Q: The target is an acyl carrier protein from Streptomyces: MTDTADRTAPVTAEDIRDWLADRVAFYLEVSADSIPPDVKFVEMGLDSVYAMTMCGDIEDRFELEVEPTIAWDHPTVAALTAHLHDVLGRR

The starting design is a 66-residue minibinder: SKLFFYFMRSRAIKKLIEFLYFLRHEFSEEEFEEVLDELEEIIERAKSPREAAREMARAIRRALNQ

Here is the predicted structure of the unmutated complex.
């Protein structure tokens, strides 16, 4: 394998989705396997305090700055994954 | 302390503290000081920044529900 192929490989949507599910599961203290990708965070019990915490996690993980409203603007694991994948693909 | 310094470099913890100050109007002065005291205790005893952030978020959520 060449040094250029995996060292700079883009983060996949699947990787982002799985990571987000794990973060949500961590805050809600449930299994990541139980996180539905199409249910709103608020309906799962991820309130504004947990959402703000997750914003910080996203900034740390992906070296981004994100608006504090990101989990309301993209309110499901699926929607937020698509948004982050798009942002990361454009940088 | 070294531990406190590590936790302040966490964006999750930083955002929680900033959010708490944004929410200051939701608390009496006494309630706000009690929340701050609890957050300091959490930071001091936490095993990791990840665990501290979750415990801090829980404390803020409990205080808002009062």
């Amino acid at each position: 394998m060449t040094d250029t192929a995996d060292r700079t490989a883009p983060v996949t949507a699947e990787d982002i989705r799985d990571w987000l599910a794990d973060r949500v599961a961590f805050y809600l203290e449930v299994s990541a396997d139980s996180i539905p990708p199409d249910v709103k965070f608020v309906e799962m019990g991820l309130d504004s305090v947990y959402a703000m915490t997750m914003c910080g996690d996203i900034e740390d993980r992906f070296e981004l700055e994100v608006e504090p409203t990101i989990a309301w603007d993209h309110p499901t694991v699926a929607a937020l994954t698509a948004h982050l994948h798009d942002v990361l693909g454009r940088r | 302390s070294k531990l406190f310094f590590y936790f302040m470099r966490s964006r999750a913890i930083k955002k929680l503290i900033e959010f708490l100050y944004f929410l200051r109007h939701e608390f009496s002065e006494e309630e706000f000081e009690e929340v701050l005291d609890e957050l300091e205790e959490i930071i001091e005893r936490a095993k990791s920044p990840r665990e501290a952030a979750r415990e801090m978020a829980r404390a803020i959520r409990r205080a808002l529900n009062q």

Where do they meet?

A: Binder helix 2 lies along target residues S48 to D60, which offer nonpolar surface around V49 and M52 and acidic groups at E59 and D60. Binder helix 4 reaches the target's D22, R23, F26, Y27 and E29, along with D47, V49 and Y50. All structures and outcomes here are computed predictions, not laboratory measurements.

Q: With the starting design as the reference, what does the binder change A12V do?

A: A12 rests against target T53 and G56. With valine, predicted binding is weaker. It keeps both contacts, but neighboring binder R11 loses its contact with target G56 and trades its salt bridge to E59 for a backbone hydrogen bond. The branched side chain may crowd a close fit.

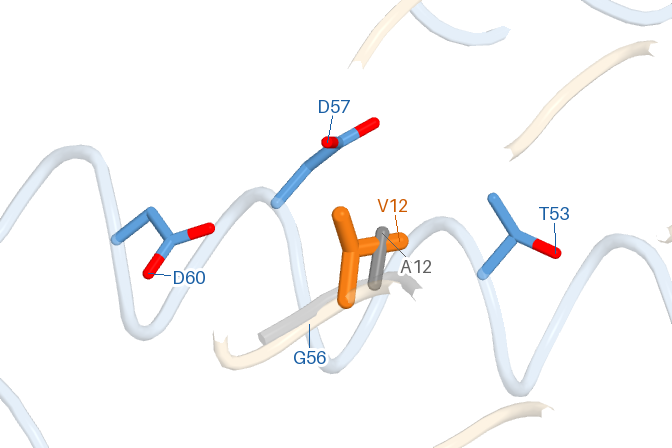
A12V beside target T53, G56, D57 and D60, with the old side chain gray, the new one orange and target residues blue. Here and below, any dashes link polar atoms that lie close in one sampled model; the text counts only contacts that most of the models share.

Q: What about R50D, in helix 4?

A: R50 pairs with target D22 and touches F26, while lying against the similarly charged R23. The modelled interface improves, and this variant becomes the reference. D50 keeps the F26 contact and forms a salt bridge with R23. Turning repulsion into attraction probably outweighs losing the D22 pairing and sitting near the target's acidic D57.

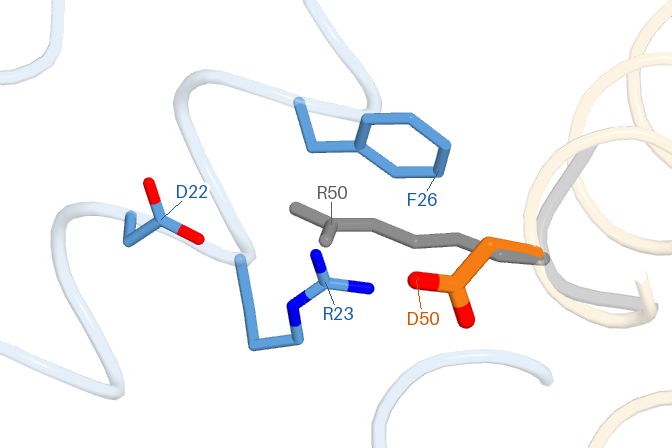
R50D with target D22, R23 and F26.

Q: How do R11Y, L16H and R54V fare together?

A: R11 forms a salt bridge with target E59, L16 touches target T53, and R54 lies against target F26, Y27 and E29. The predicted effect is strongly negative. No reliable bound arrangement emerges, so the cause is unclear, though removing both arginines could loosen both contacting helices.

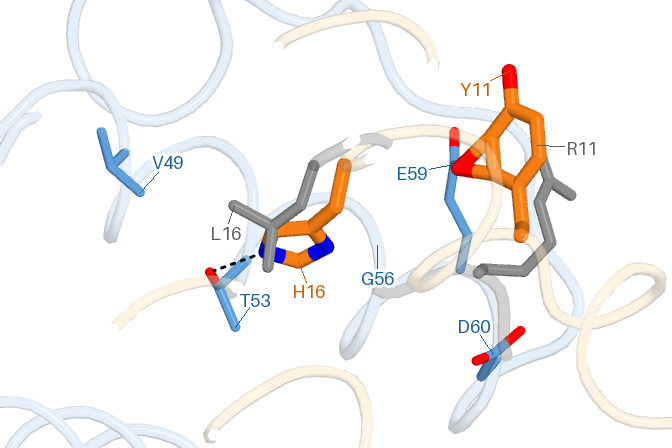
R11Y and L16H near target V49, T53, G56, E59 and D60.

Q: And A57N alone?

A: A57 sits against the ring of target Y50. This change is expected to reduce affinity. Asparagine instead touches target V49 and hydrogen-bonds to T53, while binder L16 loses its T53 contact and binder R61 its hydrogen bond to Y50. The larger, polar group seems to disturb more than its new bond repays.

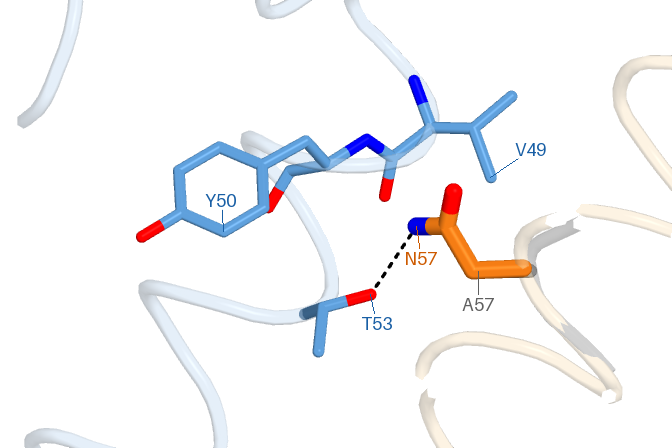
A57N among target V49, Y50 and T53.

Q: What happens with A12K, K15Y and D50M?

A: A12 faces target T53 and G56, while K15 and D50 pair with target E59 and R23, respectively. Predicted binding is much weaker, and the binder cannot be placed with confidence. Two salt-bridging groups disappear as a long side chain enters a close contact; any of these could contribute.

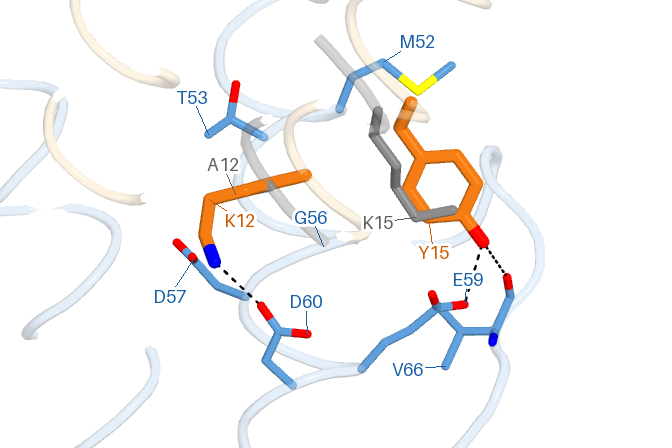
K15Y and A12K with nearby target residues, including M52, T53, G56 and E59.

Q: Suppose helix 4 takes D50L, R54S and A57W.

A: In the reference, these positions meet target R23 and F26, the F26 to E29 stretch, and Y50, respectively. The modelled interface deteriorates sharply, leaving no dependable pose. Lost charge pairing, a shortened side chain and tryptophan's bulk are all plausible causes that this variant cannot separate.

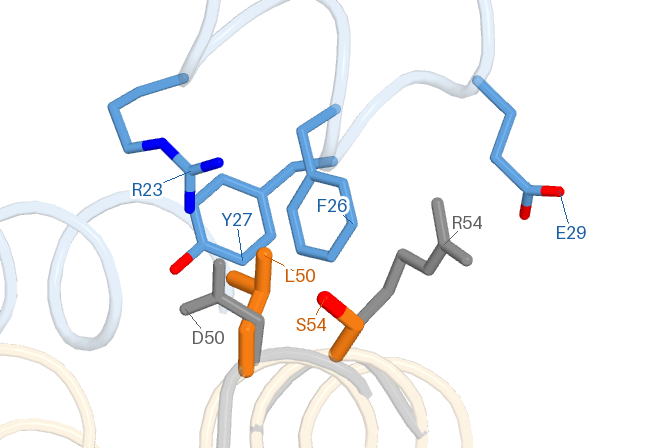
D50L and R54S laid onto the reference pose, beside target R23, F26, Y27 and E29.

Q: What of L16N, F19L and D50K?

A: L16 contacts target T53, F19 covers target S48, V49 and M52, and D50 pairs with target R23. This variant is expected to be a far weaker binder. Its placement is uncertain, but it has less nonpolar surface to bury, and lysine may bring back the repulsion with R23.

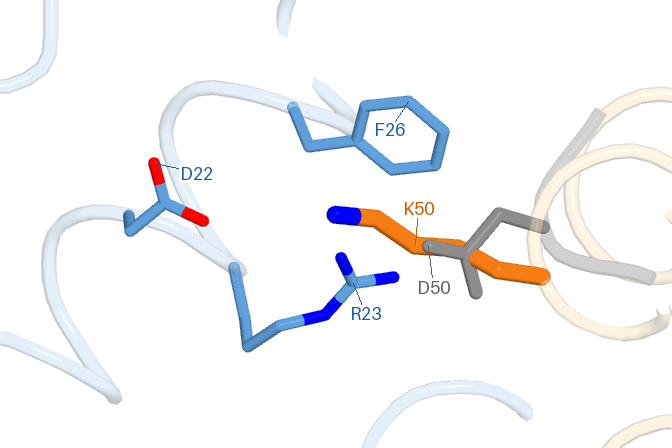
D50K near target D22, R23 and F26.

Q: How about S10N, R11K and I17V?

A: S10, in a loop, grazes target D60; R11 contacts target G56, E59 and D60; I17 has no lasting partner on the target. Predicted binding is about the same, so the reference stays. K11 retains the E59 salt bridge and the backbone hydrogen bond to D60, suggesting that lysine can do arginine's main job here.

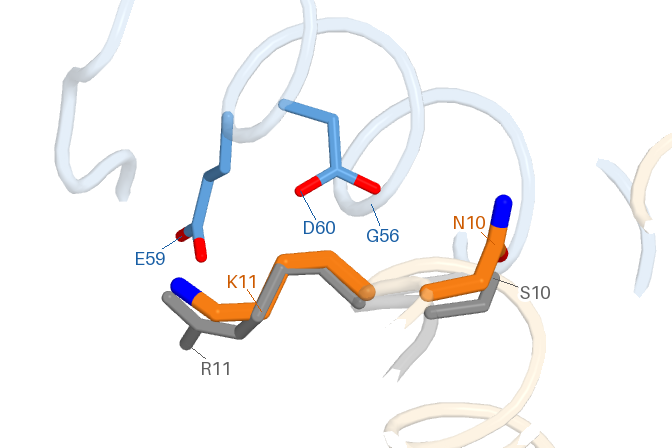
R11K and S10N beside target G56, E59 and D60.

Q: What do R11I, D50G and R58K do?

A: The original residues form salt bridges with target E59, R23 and E29, respectively. The combination is expected to reduce affinity greatly. There is no trustworthy pose to inspect, although isoleucine and glycine cannot pair charges, and glycine may also destabilize helix 4.

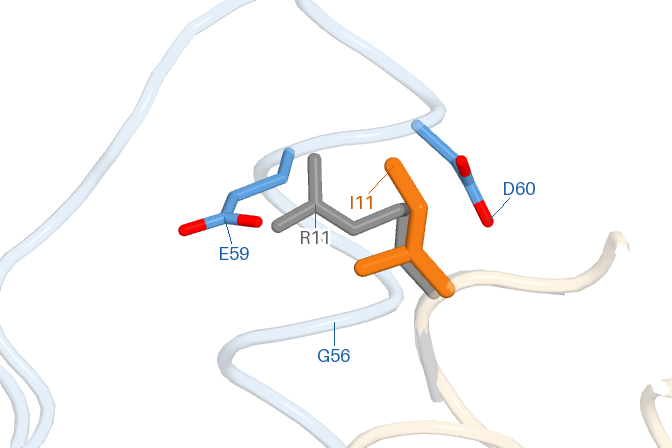
R11I laid onto the reference pose, with target G56, E59 and D60.

Q: And A12S with D50E and R54K?

A: A12 touches target T53 and G56, D50 pairs with target R23, and R54 spans target F26, Y27 and E29. Here the predicted effect is strongly negative. Yet S12 hydrogen-bonds to target T53 and D57, E50 keeps the R23 bridge, and K54 gains one with E29. Position 12 no longer touches G56, nor position 54 Y27, but the contacts do not readily explain so large a drop.

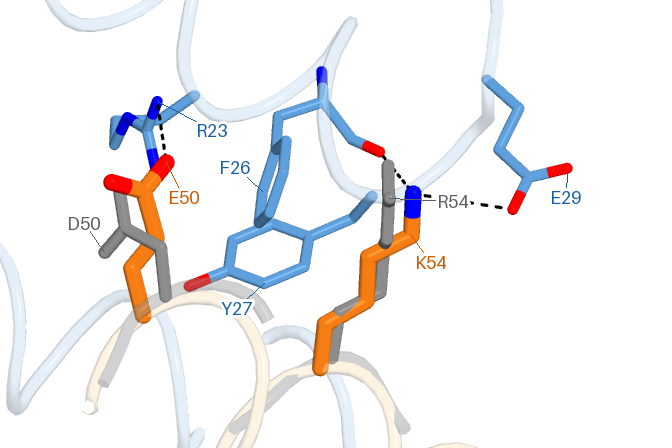
R54K and D50E with target R23, F26, Y27 and E29.

Q: What does K15V do by itself?

A: K15 stretches across target M52, C55 and G56 to form a salt bridge with E59. Predicted binding becomes far weaker. Valine reaches only M52, while binder R11 stops packing against target D60 and binder F19 against target S48. Lysine apparently supplies two things that valine lacks: a long chain to lie along the helix and a positive tip.

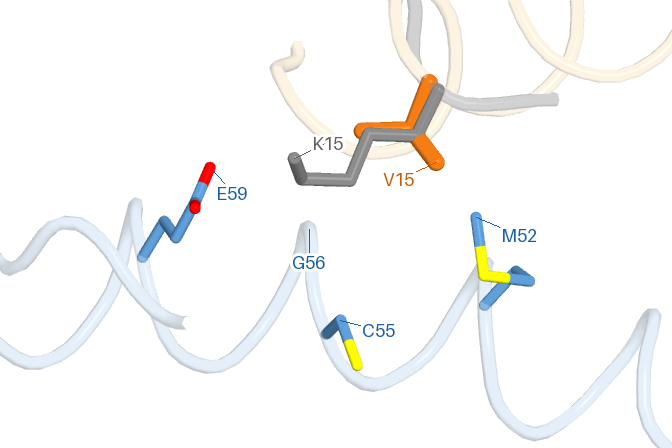
K15V beside target M52, C55, G56 and E59.

Q: How does a variant with R11M, K15Y and D50F compare?

A: R11 and K15 both pair with target E59, and D50 with target R23. The modelled interface deteriorates severely, with no well-defined binding position. All the replacements are uncharged, so lost salt bridges are a reasonable guess, though no single change can be blamed.

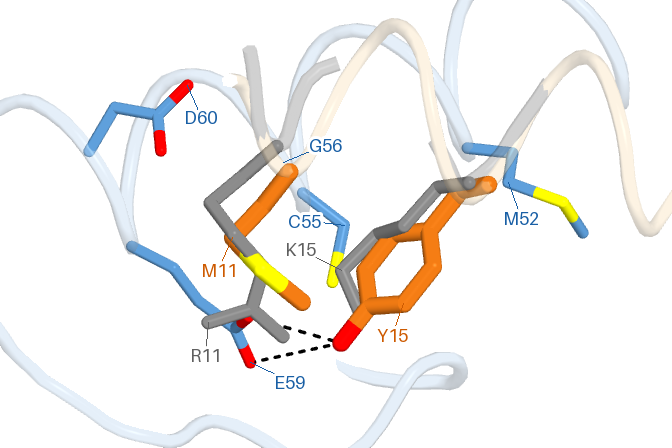
K15Y and R11M near target M52, C55, G56, E59 and D60.

Q: What if helix 2 takes R11P, L16F and F19Y?

A: R11 meets target G56, E59 and D60, L16 meets target T53, and F19 meets target S48, V49 and M52. The result is expected to be a much weaker binder, and its contacts are unresolved. Proline could distort the backbone as well as remove a charge, and the larger side chains at 16 and 19 might fit poorly.

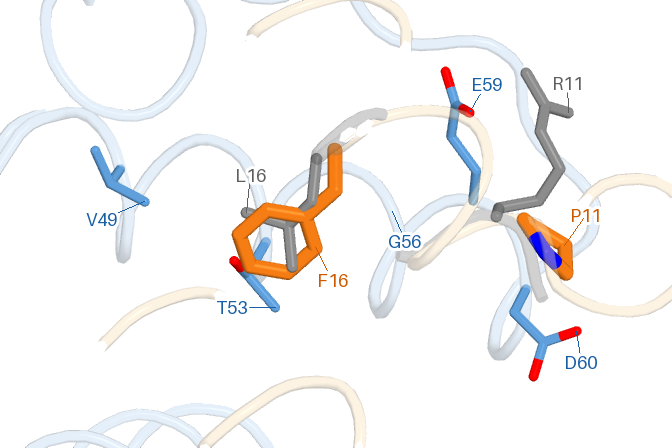
R11P and L16F with target V49, T53, G56, E59 and D60.

Q: What about S10N, R11K and R58Q?

A: S10 skims target D60, while R11 and R58 form salt bridges with target E59 and E29. The predicted effect is positive, and all three changes join D50 in the new reference. N10 still only brushes D60, K11 keeps the E59 bridge, and Q58 hydrogen-bonds to E29. Since S10N and R11K are about neutral alongside I17V, R58Q may be responsible, but it is never tested alone. The contacts do not show why a neutral hydrogen-bond donor would be preferred.

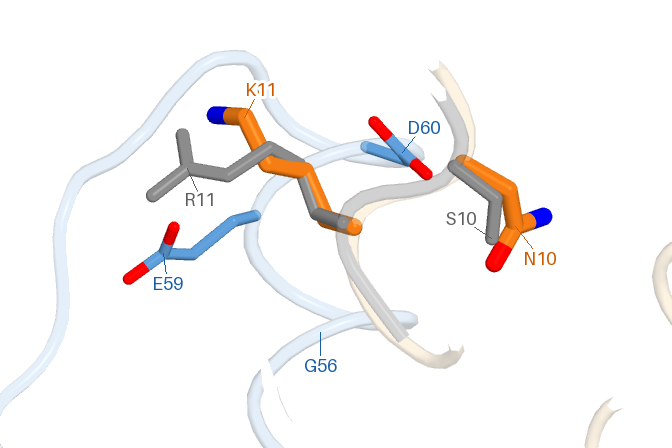
R11K and S10N near target G56, E59 and D60.

Q: From that reference, what does R54K do?

A: R54 hydrogen-bonds to the backbone of target F26 and lies against F26, Y27 and E29. Expected affinity is essentially unchanged, and arginine stays. Lysine loses the hydrogen bond but still touches both rings and forms a salt bridge with E29, while binder E51 gains contact with F26. These shifts may cancel out.

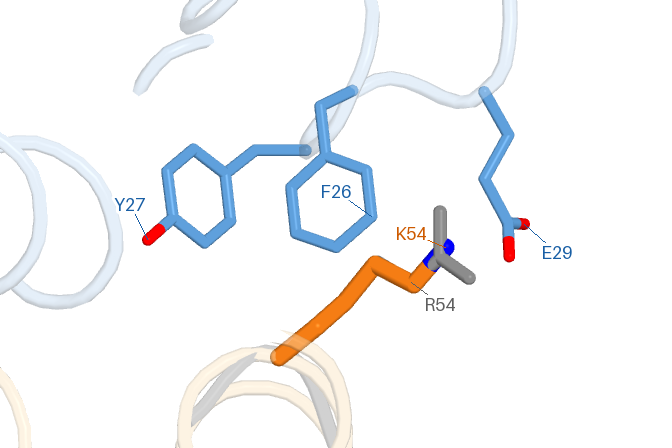
R54K beside target F26, Y27 and E29.

Q: And R54K together with R9Q and E41R?

A: R54 has the contacts just described, R9 only just reaches target D60, and E41 in helix 3 makes no persistent target contact. The predicted effect is roughly neutral, so none is kept. Neither Q9 nor R41 engages the target steadily. K54 holds the F26 backbone bond and pairs with target E29, but binder Q58 loses its bond to E29, perhaps because they compete for it.

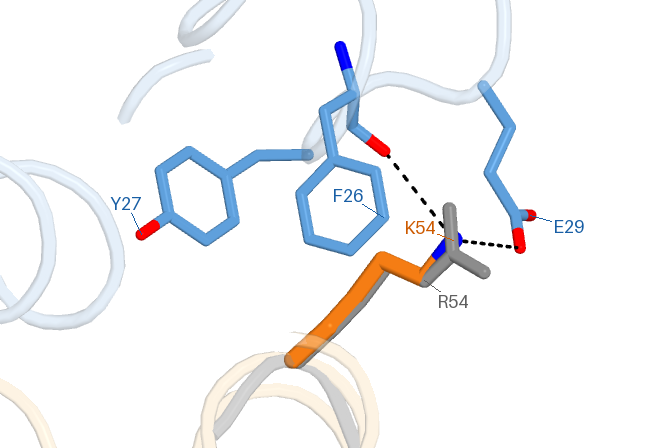
R54K in the combined variant, with target F26, Y27 and E29.

Q: What happens with F19L alone?

A: The ring of F19 lies over target S48, V49 and M52. Leucine is expected to reduce affinity sharply, and no convincing bound structure remains. As both residues are hydrophobic, the ring's size and flat shape probably matter. This change could be enough to account for the earlier result with L16N and D50K.

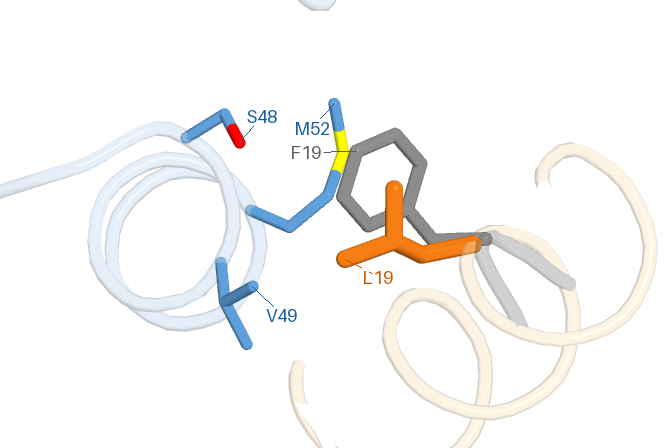
F19L laid onto the reference pose, over target S48, V49 and M52.

Q: How about K47D?

A: Binder K47 sits in a loop without stable target contacts. Predicted binding holds about level, and the reference stays. Aspartate finds no partner either, which likely explains why reversing the charge matters so little.

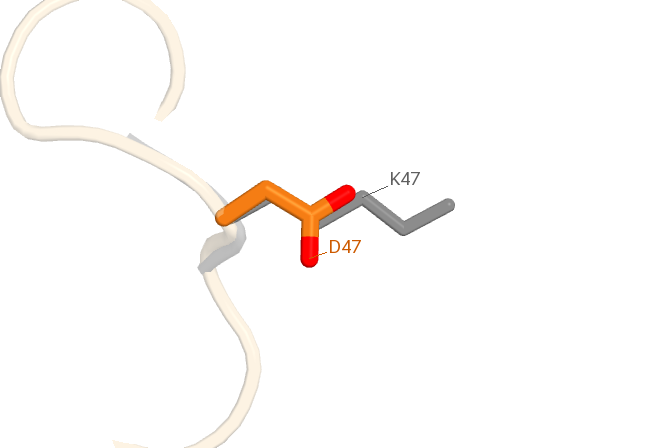
K47D, with no target residue close enough to be drawn.

Q: Which design comes out best overall?

A: The one carrying S10N, R11K, R50D and R58Q. Its interface is confidently modelled, and its predicted binding is far stronger than the starting design's: SKLFFYFMRNKAIKKLIEFLYFLRHEFSEEEFEEVLDELEEIIERAKSPDEAAREMAQAIRRALNQ

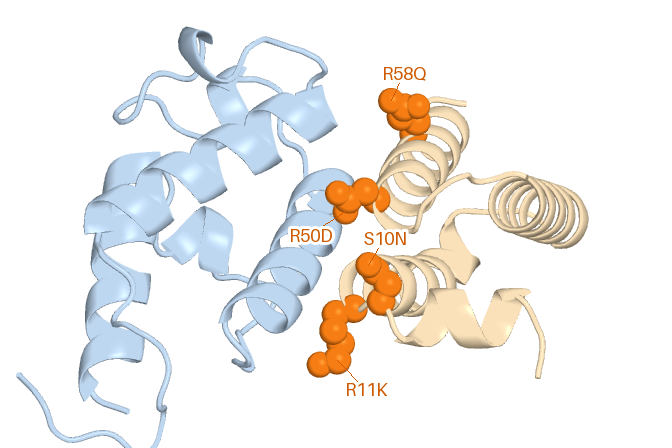
The whole final complex, with the target pale blue, the binder pale orange and side chains that differ from the start as orange spheres.

Q: So what does this target want from a binder?

A: On helix 2, the predictions favor long, positive side chains at 11 and 15 for target E59, a small alanine at 12 against target T53 and G56, and phenylalanine at 19 over target S48, V49 and M52. On helix 4, they favor aspartate at 50 opposite target R23, arginine or lysine at 54 along target F26 and Y27, and alanine at 57 against target Y50. Glutamine at 58 suits target E29 in the best combination. Binder L16, I60 and R61 complete the interface at target T53, V49, D47 and Y50, though their individual contributions are untested.

The predictions argue against added bulk at 12 or 57, a short nonpolar residue at 15, losing the ring at 19, and a positive charge facing target R23. Extra hydrogen bonds alone do not ensure stronger predicted binding.